The surface this binder covers runs from a helix near the target's N-terminus, along an exposed strand with aromatic side chains, to an arginine-bearing helix later in the chain. The target is an ASCH domain-containing protein from Rhodospirillales, and its partner is a 63-residue minibinder. Every structure and binding outcome here is computed, with nothing measured in an assay.

Target sequence: MATRKRTAILDDFWEIARQHVASLPQDLPHDIWFFGDSPELADNLAKLVLMGRKRATTGLLAEMEAEGLPLPQTGGLSLVTDFHGAPLMVLRSTRVEILPFRDVDADFAAVEGEGDGSLAYWQDAHEGFFGRSCARLGLAWRPDMLVVCECFELLYPRPA

Starting binder: MLSEAEIEEIREFVRSQGIDLSRADVDYERQPDGTVKVAVVHYPEDAPRGRVYLFTLRLKASQ

This is the structural model for those sequences.
């Protein structure tokens, strides 16, 4: 039994997305990624976006720089996959802010939409995650470290 | 079908891009024009997201 290659699956998805969203360019976006670092987290966060509850994502600037990851830019397109690289959705960045972790406010936490949507949940979850990232990178976590807060809109599949 | 030499050339290329193969899945597919499309799913440890990289290569081992 032959398993379809990810390149073919991605190309097919993009062609279908272009049929539904006229503004999409011919070529796949360079920014192709999945949420989190486990299959469960990737699935759960993607579902929140598809349901309309999640419209932002947050990264640690130091980690993105250490990993050579591109920073998001307003208007930039992302193709989001599941944990195994199978495509799920197309997002467009609508706002990007870089600010200290401690300065992220409740409005942004609600836009990111994780857990109960509260700032307290957001702080607890992200401090835990960024603390582990810092440990892996040999850095001491500090709440004044810069985070990259990206808001986005779901272009495909069309929101309900 | 890719030869062992072609597969090793692909793996060397992916490593040269800074991608740790011990934390990656790699797909290969030869195209009608003789190039090879490569998809790499990279699983960073304790990171807010993973990435998918796409490359199109013309392999020296194919000649």
């Amino acid at each position: 039994m032959a398993t379809r290659k990810r390149t073919a699956i991605l190309d097919d998805f993009w062609e279908i997305a272009r049929q539904h969203v006229a503004s999409l360019p011919q070529d796949l976006p360079h920014d192709i990624w999945f949420f989190g670092d486990s299959p469960e987290l990737a699935d759960n966060l993607a579902k929140l976006v598809l349901m309309g509850r999640k419209r932002a994502t947050t990264g640690l600037l130091a980690e993105m720089e250490a990993e050579g990851l591109p920073l998001p830019q307003t208007g930039g397109l992302s193709l989001v996959t599941d944990f195994h690289g199978a495509p799920l959705m197309v997002l467009r960045s609508t706002r990007v802010e870089i600010l200290p972790f401690r300065d992220v406010d409740a409005d942004f936490a609600a836009v990111e939409g994780e857990g109960d949507g509260s700032l307290a949940y957001w702080q607890d979850a992200h401090e835990g995650f960024f603390g582990r990232s810092c440990a892996r990178l040999g850095l001491a976590w500090r709440p004044d470290m810069l985070v990259v807060c990206e808001c986005f809109e779901l272009l495909y599949p069309r929101p309900a | 079908m890719l030869s062992e030499a072609e597969i090793e050339e692909i793996r060397e290329f992916v490593r040269s891009q800074g991608i740790d193969l011990s934390r990656a899945d790699v797909d290969y597919e030869r195209q009608p024009d003789g190039t090879v499309k490569v998809a790499v799913v990279h699983y960073p440890e304790d990171a807010p997201r993973g990435r998918v990289y796409l490359f199109t290569l013309r392999l020296k081992a194919s000649q």

Each candidate mutates the incumbent, the best binder so far, and is compared with it.

## Leucine to glutamine

Binder Leu54, on strand 3, rests against target Leu10 and Ile32. Does p.Leu54Gln improve or worsen binding? It worsens predicted binding. Glutamine hydrogen-bonds to target Asp11, which probably cannot repay the lost hydrophobic packing.

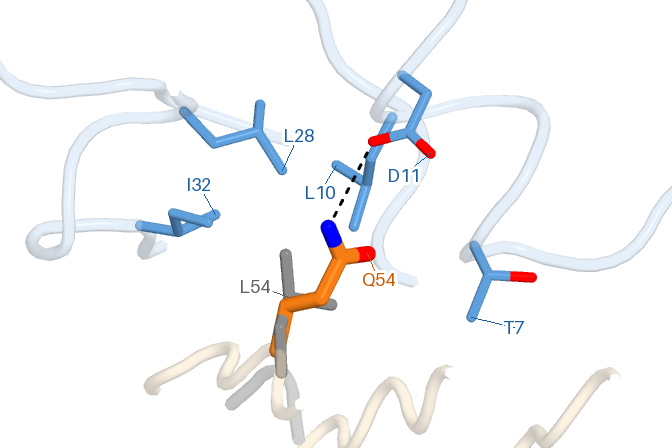
The p.Leu54Gln site, with the old side chain gray, the new one orange, and target residues including Leu10, Asp11 and Ile32 blue. These views use one predicted model apiece and draw its polar contacts as dashes; the text follows the consensus of the predictions, so the two can differ.

## A hydroxyl on strand 2

Binder Val41 nestles among target Arg6, Phe34 and His84. Where does p.Val41Thr rank against the incumbent? Far below it in predicted binding, with no reliable pose. Threonine is nearly valine's shape, so the likely problem is a hydroxyl in a site suited to hydrocarbon.

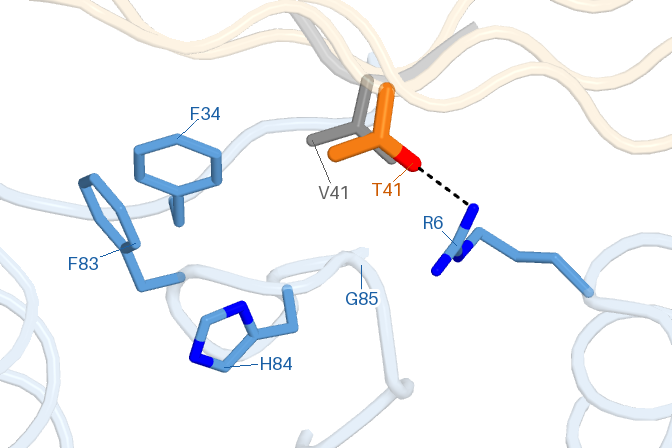
The p.Val41Thr site beside target Arg6, Phe34 and His84.

## Proline to glutamate

In the binder's loop, Pro48 touches target Phe129 and shares a backbone hydrogen bond with target Gly36. What is the verdict on p.Pro48Glu? It is predicted to be beneficial, and becomes the incumbent. Glutamate keeps both contacts and adds target Phe130, perhaps through its longer reach.

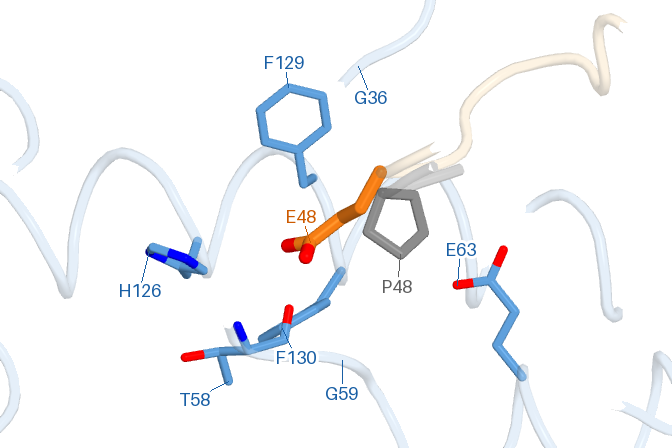
The p.Pro48Glu site beside target Gly36, Phe129 and Phe130.

## Removing a methyl group

Binder Ala47, also in the loop, only grazes target residues such as Asp37 and Phe129. Would p.Ala47Gly bring a gain, a loss or no real change? No real change is predicted, so alanine stays. Glycine's backbone bonds to target Asp37 and Ser133, but neighboring contacts both form and break, possibly cancelling any benefit.

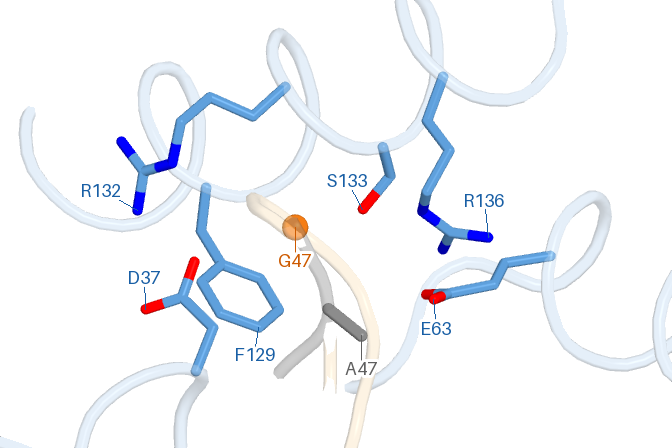
The p.Ala47Gly site beside target Asp37, Phe129 and Ser133.

## Lysine to arginine

Binder Lys37, on strand 2, touches target Thr7 and forms a salt bridge with target Asp11. What does p.Lys37Arg do to affinity? Predicted affinity is about the same, and lysine stays. Arginine preserves the charge and both contacts.

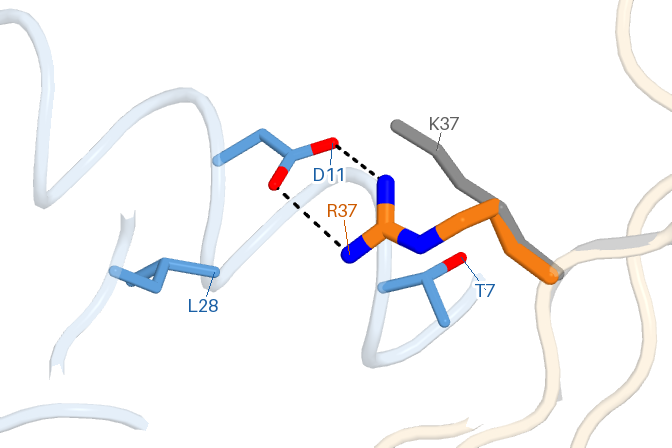
The p.Lys37Arg site beside target Thr7 and Asp11.

## Two acids in the loop

Binder Asp46 pairs with target Arg132, bonds through its backbone to target Ser133, and lies near the like-charged target Asp37. Binder Glu48 contacts target Gly36, Phe129 and Phe130. Does p.Asp46Leu/p.Glu48Gly help or hurt? It hurts predicted binding badly. Both new residues merely brush the target, suggesting a loosened loop, though the blame cannot be divided.

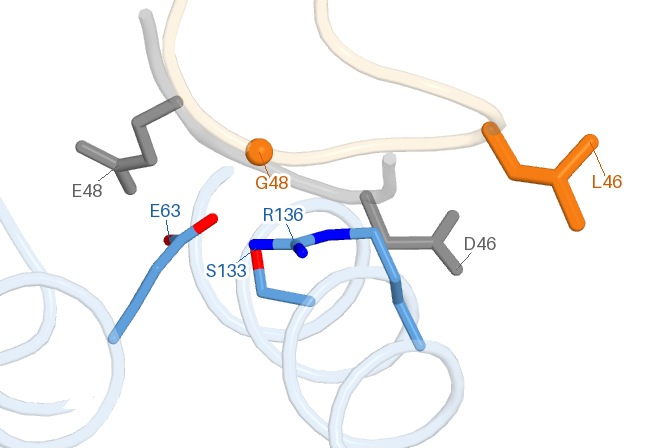
The p.Asp46Leu/p.Glu48Gly sites near target Glu63, Ser133 and Arg136, with the old binder laid onto the new pose.

## Swapping a ring and an acid

Binder loop residue Tyr43 lies against target Phe34 and Phe83, while binder Asp46 pairs with target Arg132. How does p.Tyr43Asp/p.Asp46Tyr rank? Below the incumbent in modelled binding. The binder sits differently, and neither new residue holds a steady contact. An acid plausibly suits the aromatic patch poorly, but either mutation could be responsible.

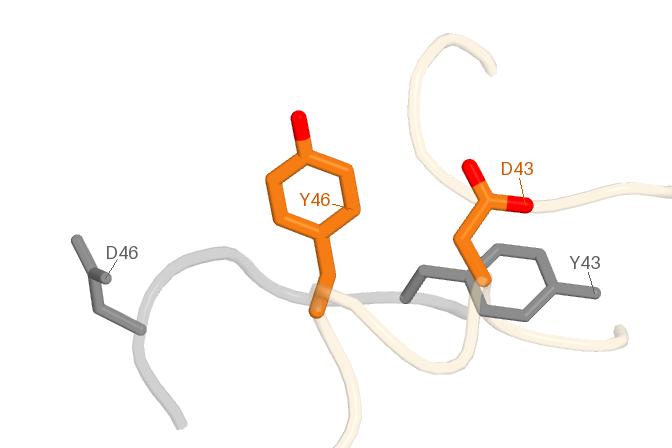
The p.Tyr43Asp/p.Asp46Tyr sites, with the old binder laid onto the new pose and no target residue close enough to draw.

## Along the paired strands

On strand 3, binder Gly50 bonds backbone to backbone with target Phe34, and binder Arg51 meets target Asp31 and Leu69. What is the verdict on p.Gly50Asn/p.Arg51Gln? Strongly detrimental in the prediction, which finds no convincing pose. Asparagine may crowd the strand pairing, while glutamine lacks the charge for arginine's salt bridge; their effects are not separated.

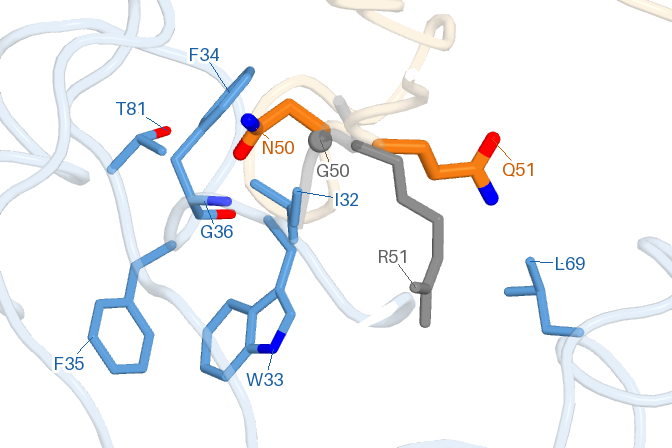
The p.Gly50Asn/p.Arg51Gln variant laid onto the earlier pose, near target Ile32, Phe34 and Leu69.

## Shifting the loop's charge

Binder Pro44 skims target Asp37, and binder Asp46 pairs with target Arg132. Say we introduce p.Pro44Arg/p.Asp46Gln: gain, loss or neither? A large predicted loss, without a dependable pose. Losing proline's rigidity or changing the charge could matter, but there are no contacts to settle it.

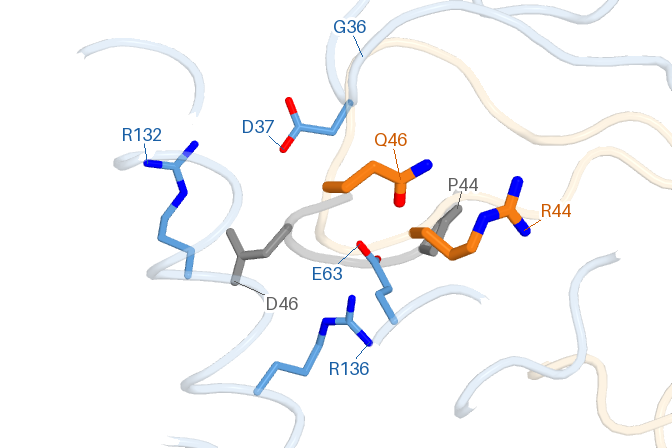
The p.Pro44Arg/p.Asp46Gln variant laid onto the earlier pose, near target Asp37, Arg132 and Arg136.

## Aspartate to glycine

Binder Asp46 sits near both an attractive charge, target Arg132, and a repulsive one, target Asp37. What does p.Asp46Gly do to affinity? It leaves computed affinity about unchanged, so aspartate stays. Glycine's backbone bonds to target Asp37 and Ser133. The salt bridge seems dispensable, perhaps because the repulsion disappears with it.

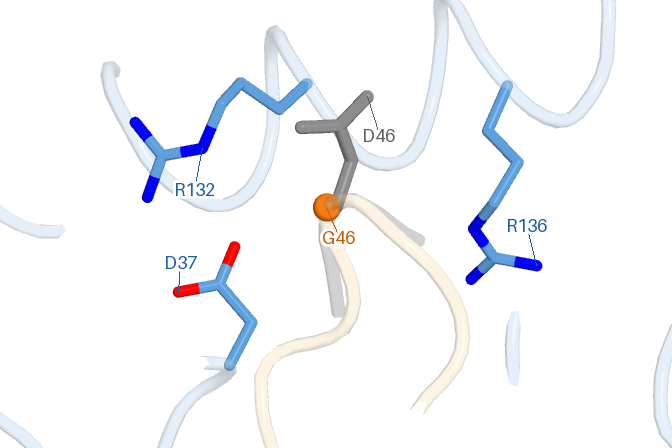
The p.Asp46Gly site beside target Asp37, Arg132 and Arg136.

## Leucine and methionine together

Binder Val41 contacts target Arg6, Phe34 and His84, and binder Asp46 contacts target Arg132 and Ser133. Does p.Val41Leu/p.Asp46Met improve or worsen binding? Predicted binding is far worse, and no trustworthy pose emerges. Leucine remains hydrophobic, so size or shape may matter, although methionine could equally be the cause.

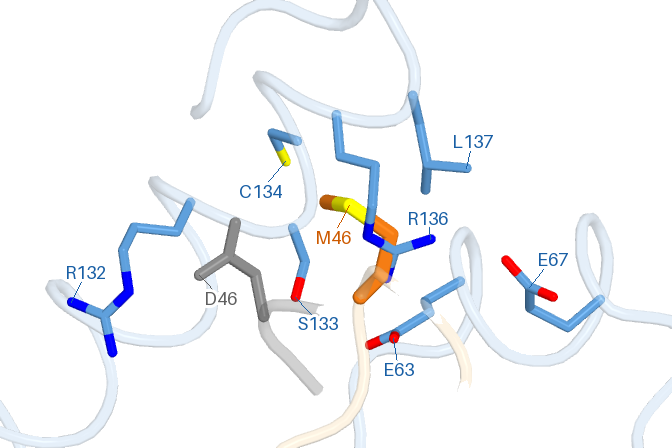
The p.Asp46Met site, with the variant laid onto the earlier pose, near target Arg132, Ser133 and Arg136.

## An amide in the loop

Binder Ala47 lightly touches target Asp37 and Phe129. Where does p.Ala47Asn rank? Below the incumbent in predicted binding. Asparagine's backbone bonds to target Asp37, and the residue both leans on target Phe129 and bonds to its backbone. These added contacts do not explain the decline.

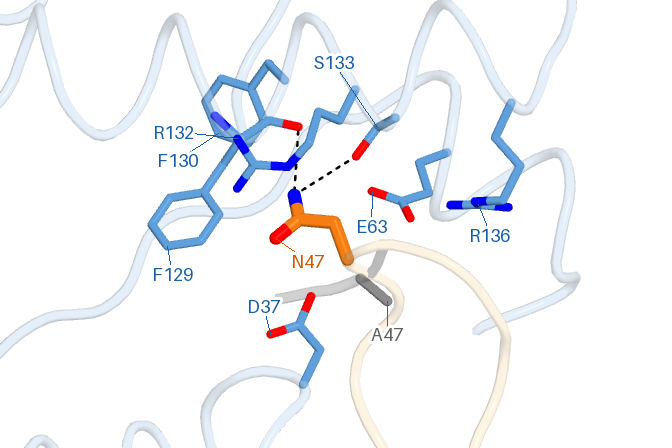
The p.Ala47Asn site beside target Asp37, Phe129 and Ser133.

## A longer acid on strand 1

Binder Asp27 lies against target Lys5 and holds target Arg6 by a salt bridge and a hydrogen bond to its backbone. And the verdict on p.Asp27Glu? Neutral in the prediction, so aspartate stays. Glutamate reproduces these contacts, suggesting that either acid fits.

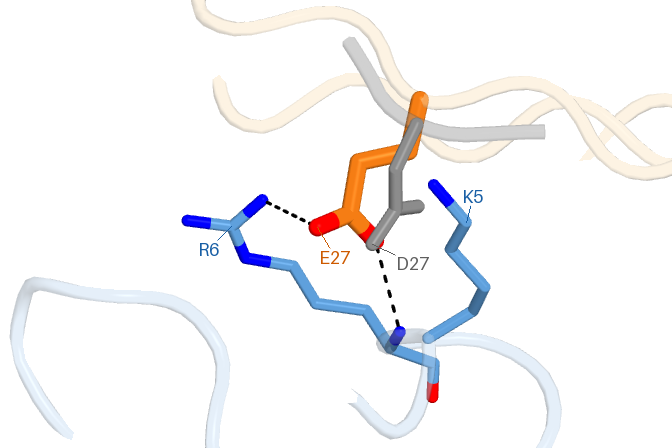
The p.Asp27Glu site beside target Lys5 and Arg6.

## Strand 2 and the loop

Binder His42 hardly reaches target Phe34, and binder Ala47 only grazes the area around target Asp37. Is p.His42Arg/p.Ala47Gly a gain, a loss or neither? A predicted gain, and both mutations join Glu48 in the new incumbent.

Arginine forms a salt bridge with target Glu67, while glycine's backbone bonds to target Asp37 and Ser133. Because p.Ala47Gly alone is neutral, the new charge pair probably makes the difference, possibly with help from glycine.

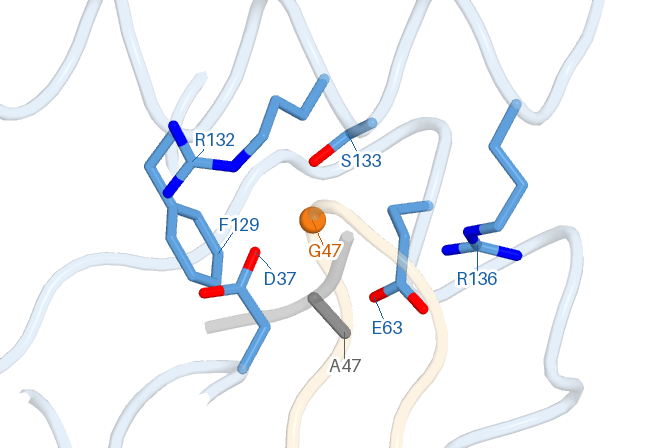
The p.Ala47Gly site of the double mutant, beside target Asp37, Ser133 and Arg136.

## Hydrophobic residues on two strands

Binder Val41 touches target Arg6, Phe34 and His84, while binder Gly50 pairs with the backbone of target Phe34. What does p.Val41Met/p.Gly50Ile do to affinity? It sharply lowers predicted affinity. The pose changes, leaving neither residue in stable contact. Extra bulk at either position may prevent the strands from meeting.

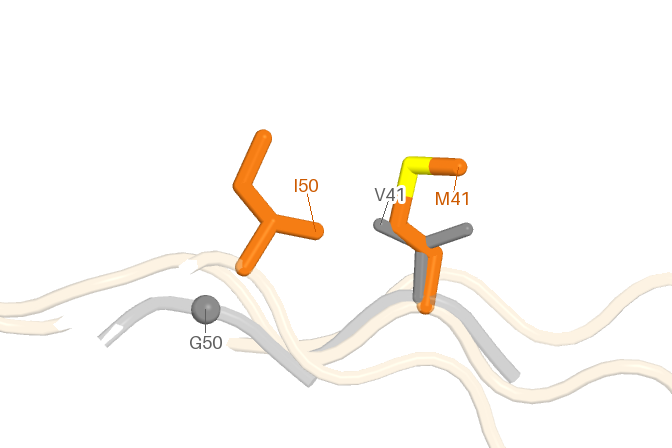
The p.Val41Met/p.Gly50Ile sites, with the old binder laid onto the new pose and no target residue near enough to show.

## Lysine and tryptophan together

Binder Glu45 rests on target Arg136; binder Asp46 now bonds to that arginine through its own backbone and touches target Arg132. Does p.Glu45Lys/p.Asp46Trp help or hurt? It hurts modelled binding. Those contacts all survive, so they offer no explanation, though a more positive loop may suit the target's arginines less well.

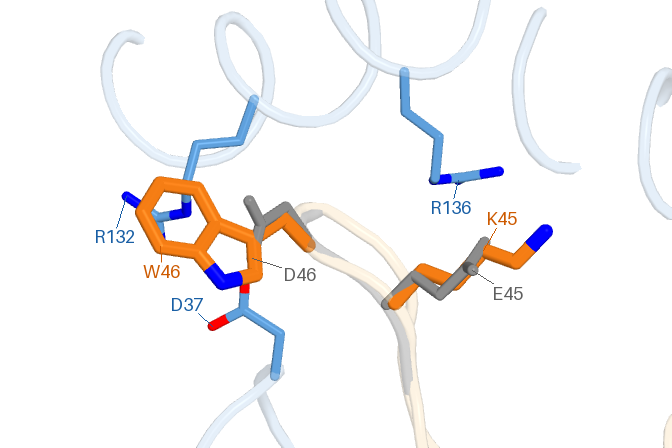
The p.Glu45Lys/p.Asp46Trp sites beside target Asp37, Arg132 and Arg136.

## Tyrosine at position 46

Binder Asp46 contacts target Arg132 and Arg136. How does p.Asp46Tyr rank on its own? Far below the incumbent in predicted binding. Tyrosine still touches target Arg132 but loses the backbone bond to target Arg136. Given glycine's earlier neutral result, bulk disturbing the loop seems a likelier cause than lost charge.

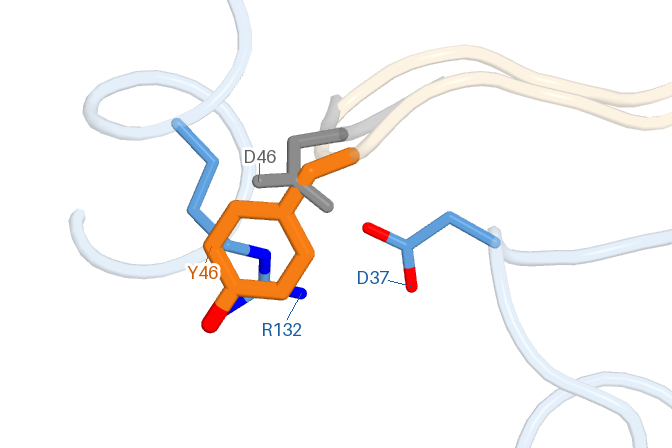
The p.Asp46Tyr site beside target Asp37 and Arg132.

## A ring on strand 1

Binder Asp27 touches target Lys5 and pairs with target Arg6. What is the verdict on p.Asp27Tyr? It is predicted to be highly detrimental. Tyrosine lies against target Thr3 and Arg6 without the salt bridge or hydrogen bond, and binder Asp25 and Val41 also lose their hold on that arginine. An acid here apparently helps position it.

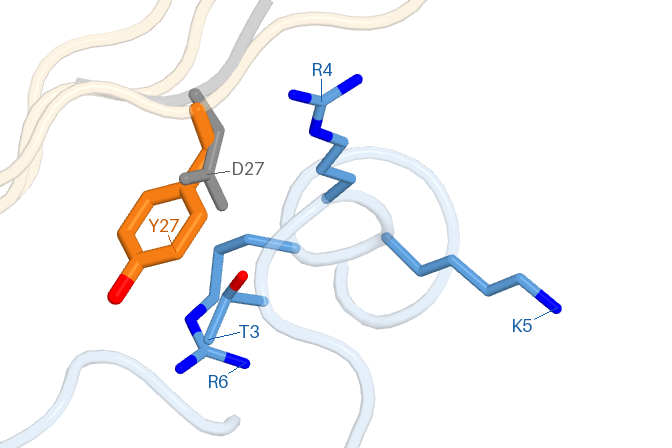
The p.Asp27Tyr site beside target Thr3, Lys5 and Arg6.

## Glycine to tyrosine

Binder Gly47 bonds through its backbone to target Asp37 and Ser133. Would p.Gly47Tyr bring a gain, a loss or little change? A large predicted loss. Tyrosine reaches target Glu63 but gives up both bonds, probably because the ring keeps the loop from settling as before.

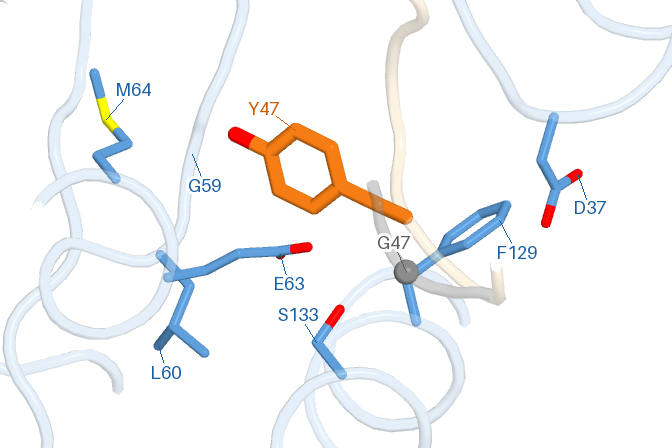
The p.Gly47Tyr site beside target Asp37, Glu63 and Ser133.

## What this target wants

The best design carries p.His42Arg/p.Ala47Gly/p.Pro48Glu. Its predicted binding is far better than the starting binder's, and its interface is modelled with confidence.

Final sequence: MLSEAEIEEIREFVRSQGIDLSRADVDYERQPDGTVKVAVVRYPEDGERGRVYLFTLRLKASQ

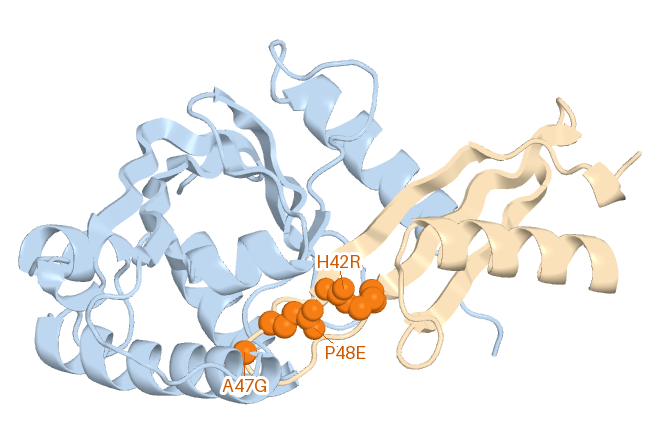
The final complex, with the target pale blue, the binder pale orange, and side chains that differ from the start as orange spheres.

The predictions favor a binder whose Gly50 and Val52 pair with the backbone of target Phe34 and Ile32, supported by hydrophobic side chains: valine at binder position 41 and leucine at 54. Around this core they favor complementary charges, with an acid at 27 for target Arg6, a base at 37 for target Asp11, and arginines at 42 and 51 for target Glu67 and Asp31.

In the binder's loop, Tyr43 and Pro44 cover the target's aromatic patch. Glutamate is favored over proline at 48, although the reason is uncertain: in the final model it touches target Arg136 instead of the phenylalanines and lies near two target acids. Small residues fare best beside it, with aspartate or glycine at 46 and glycine or alanine at 47.

The predictions argue against polar replacements at binder positions 41 and 54, and against bulky rings at 27, 46 and 47. Enlarging 41 or 50 also looks risky, though that evidence comes only from paired mutations.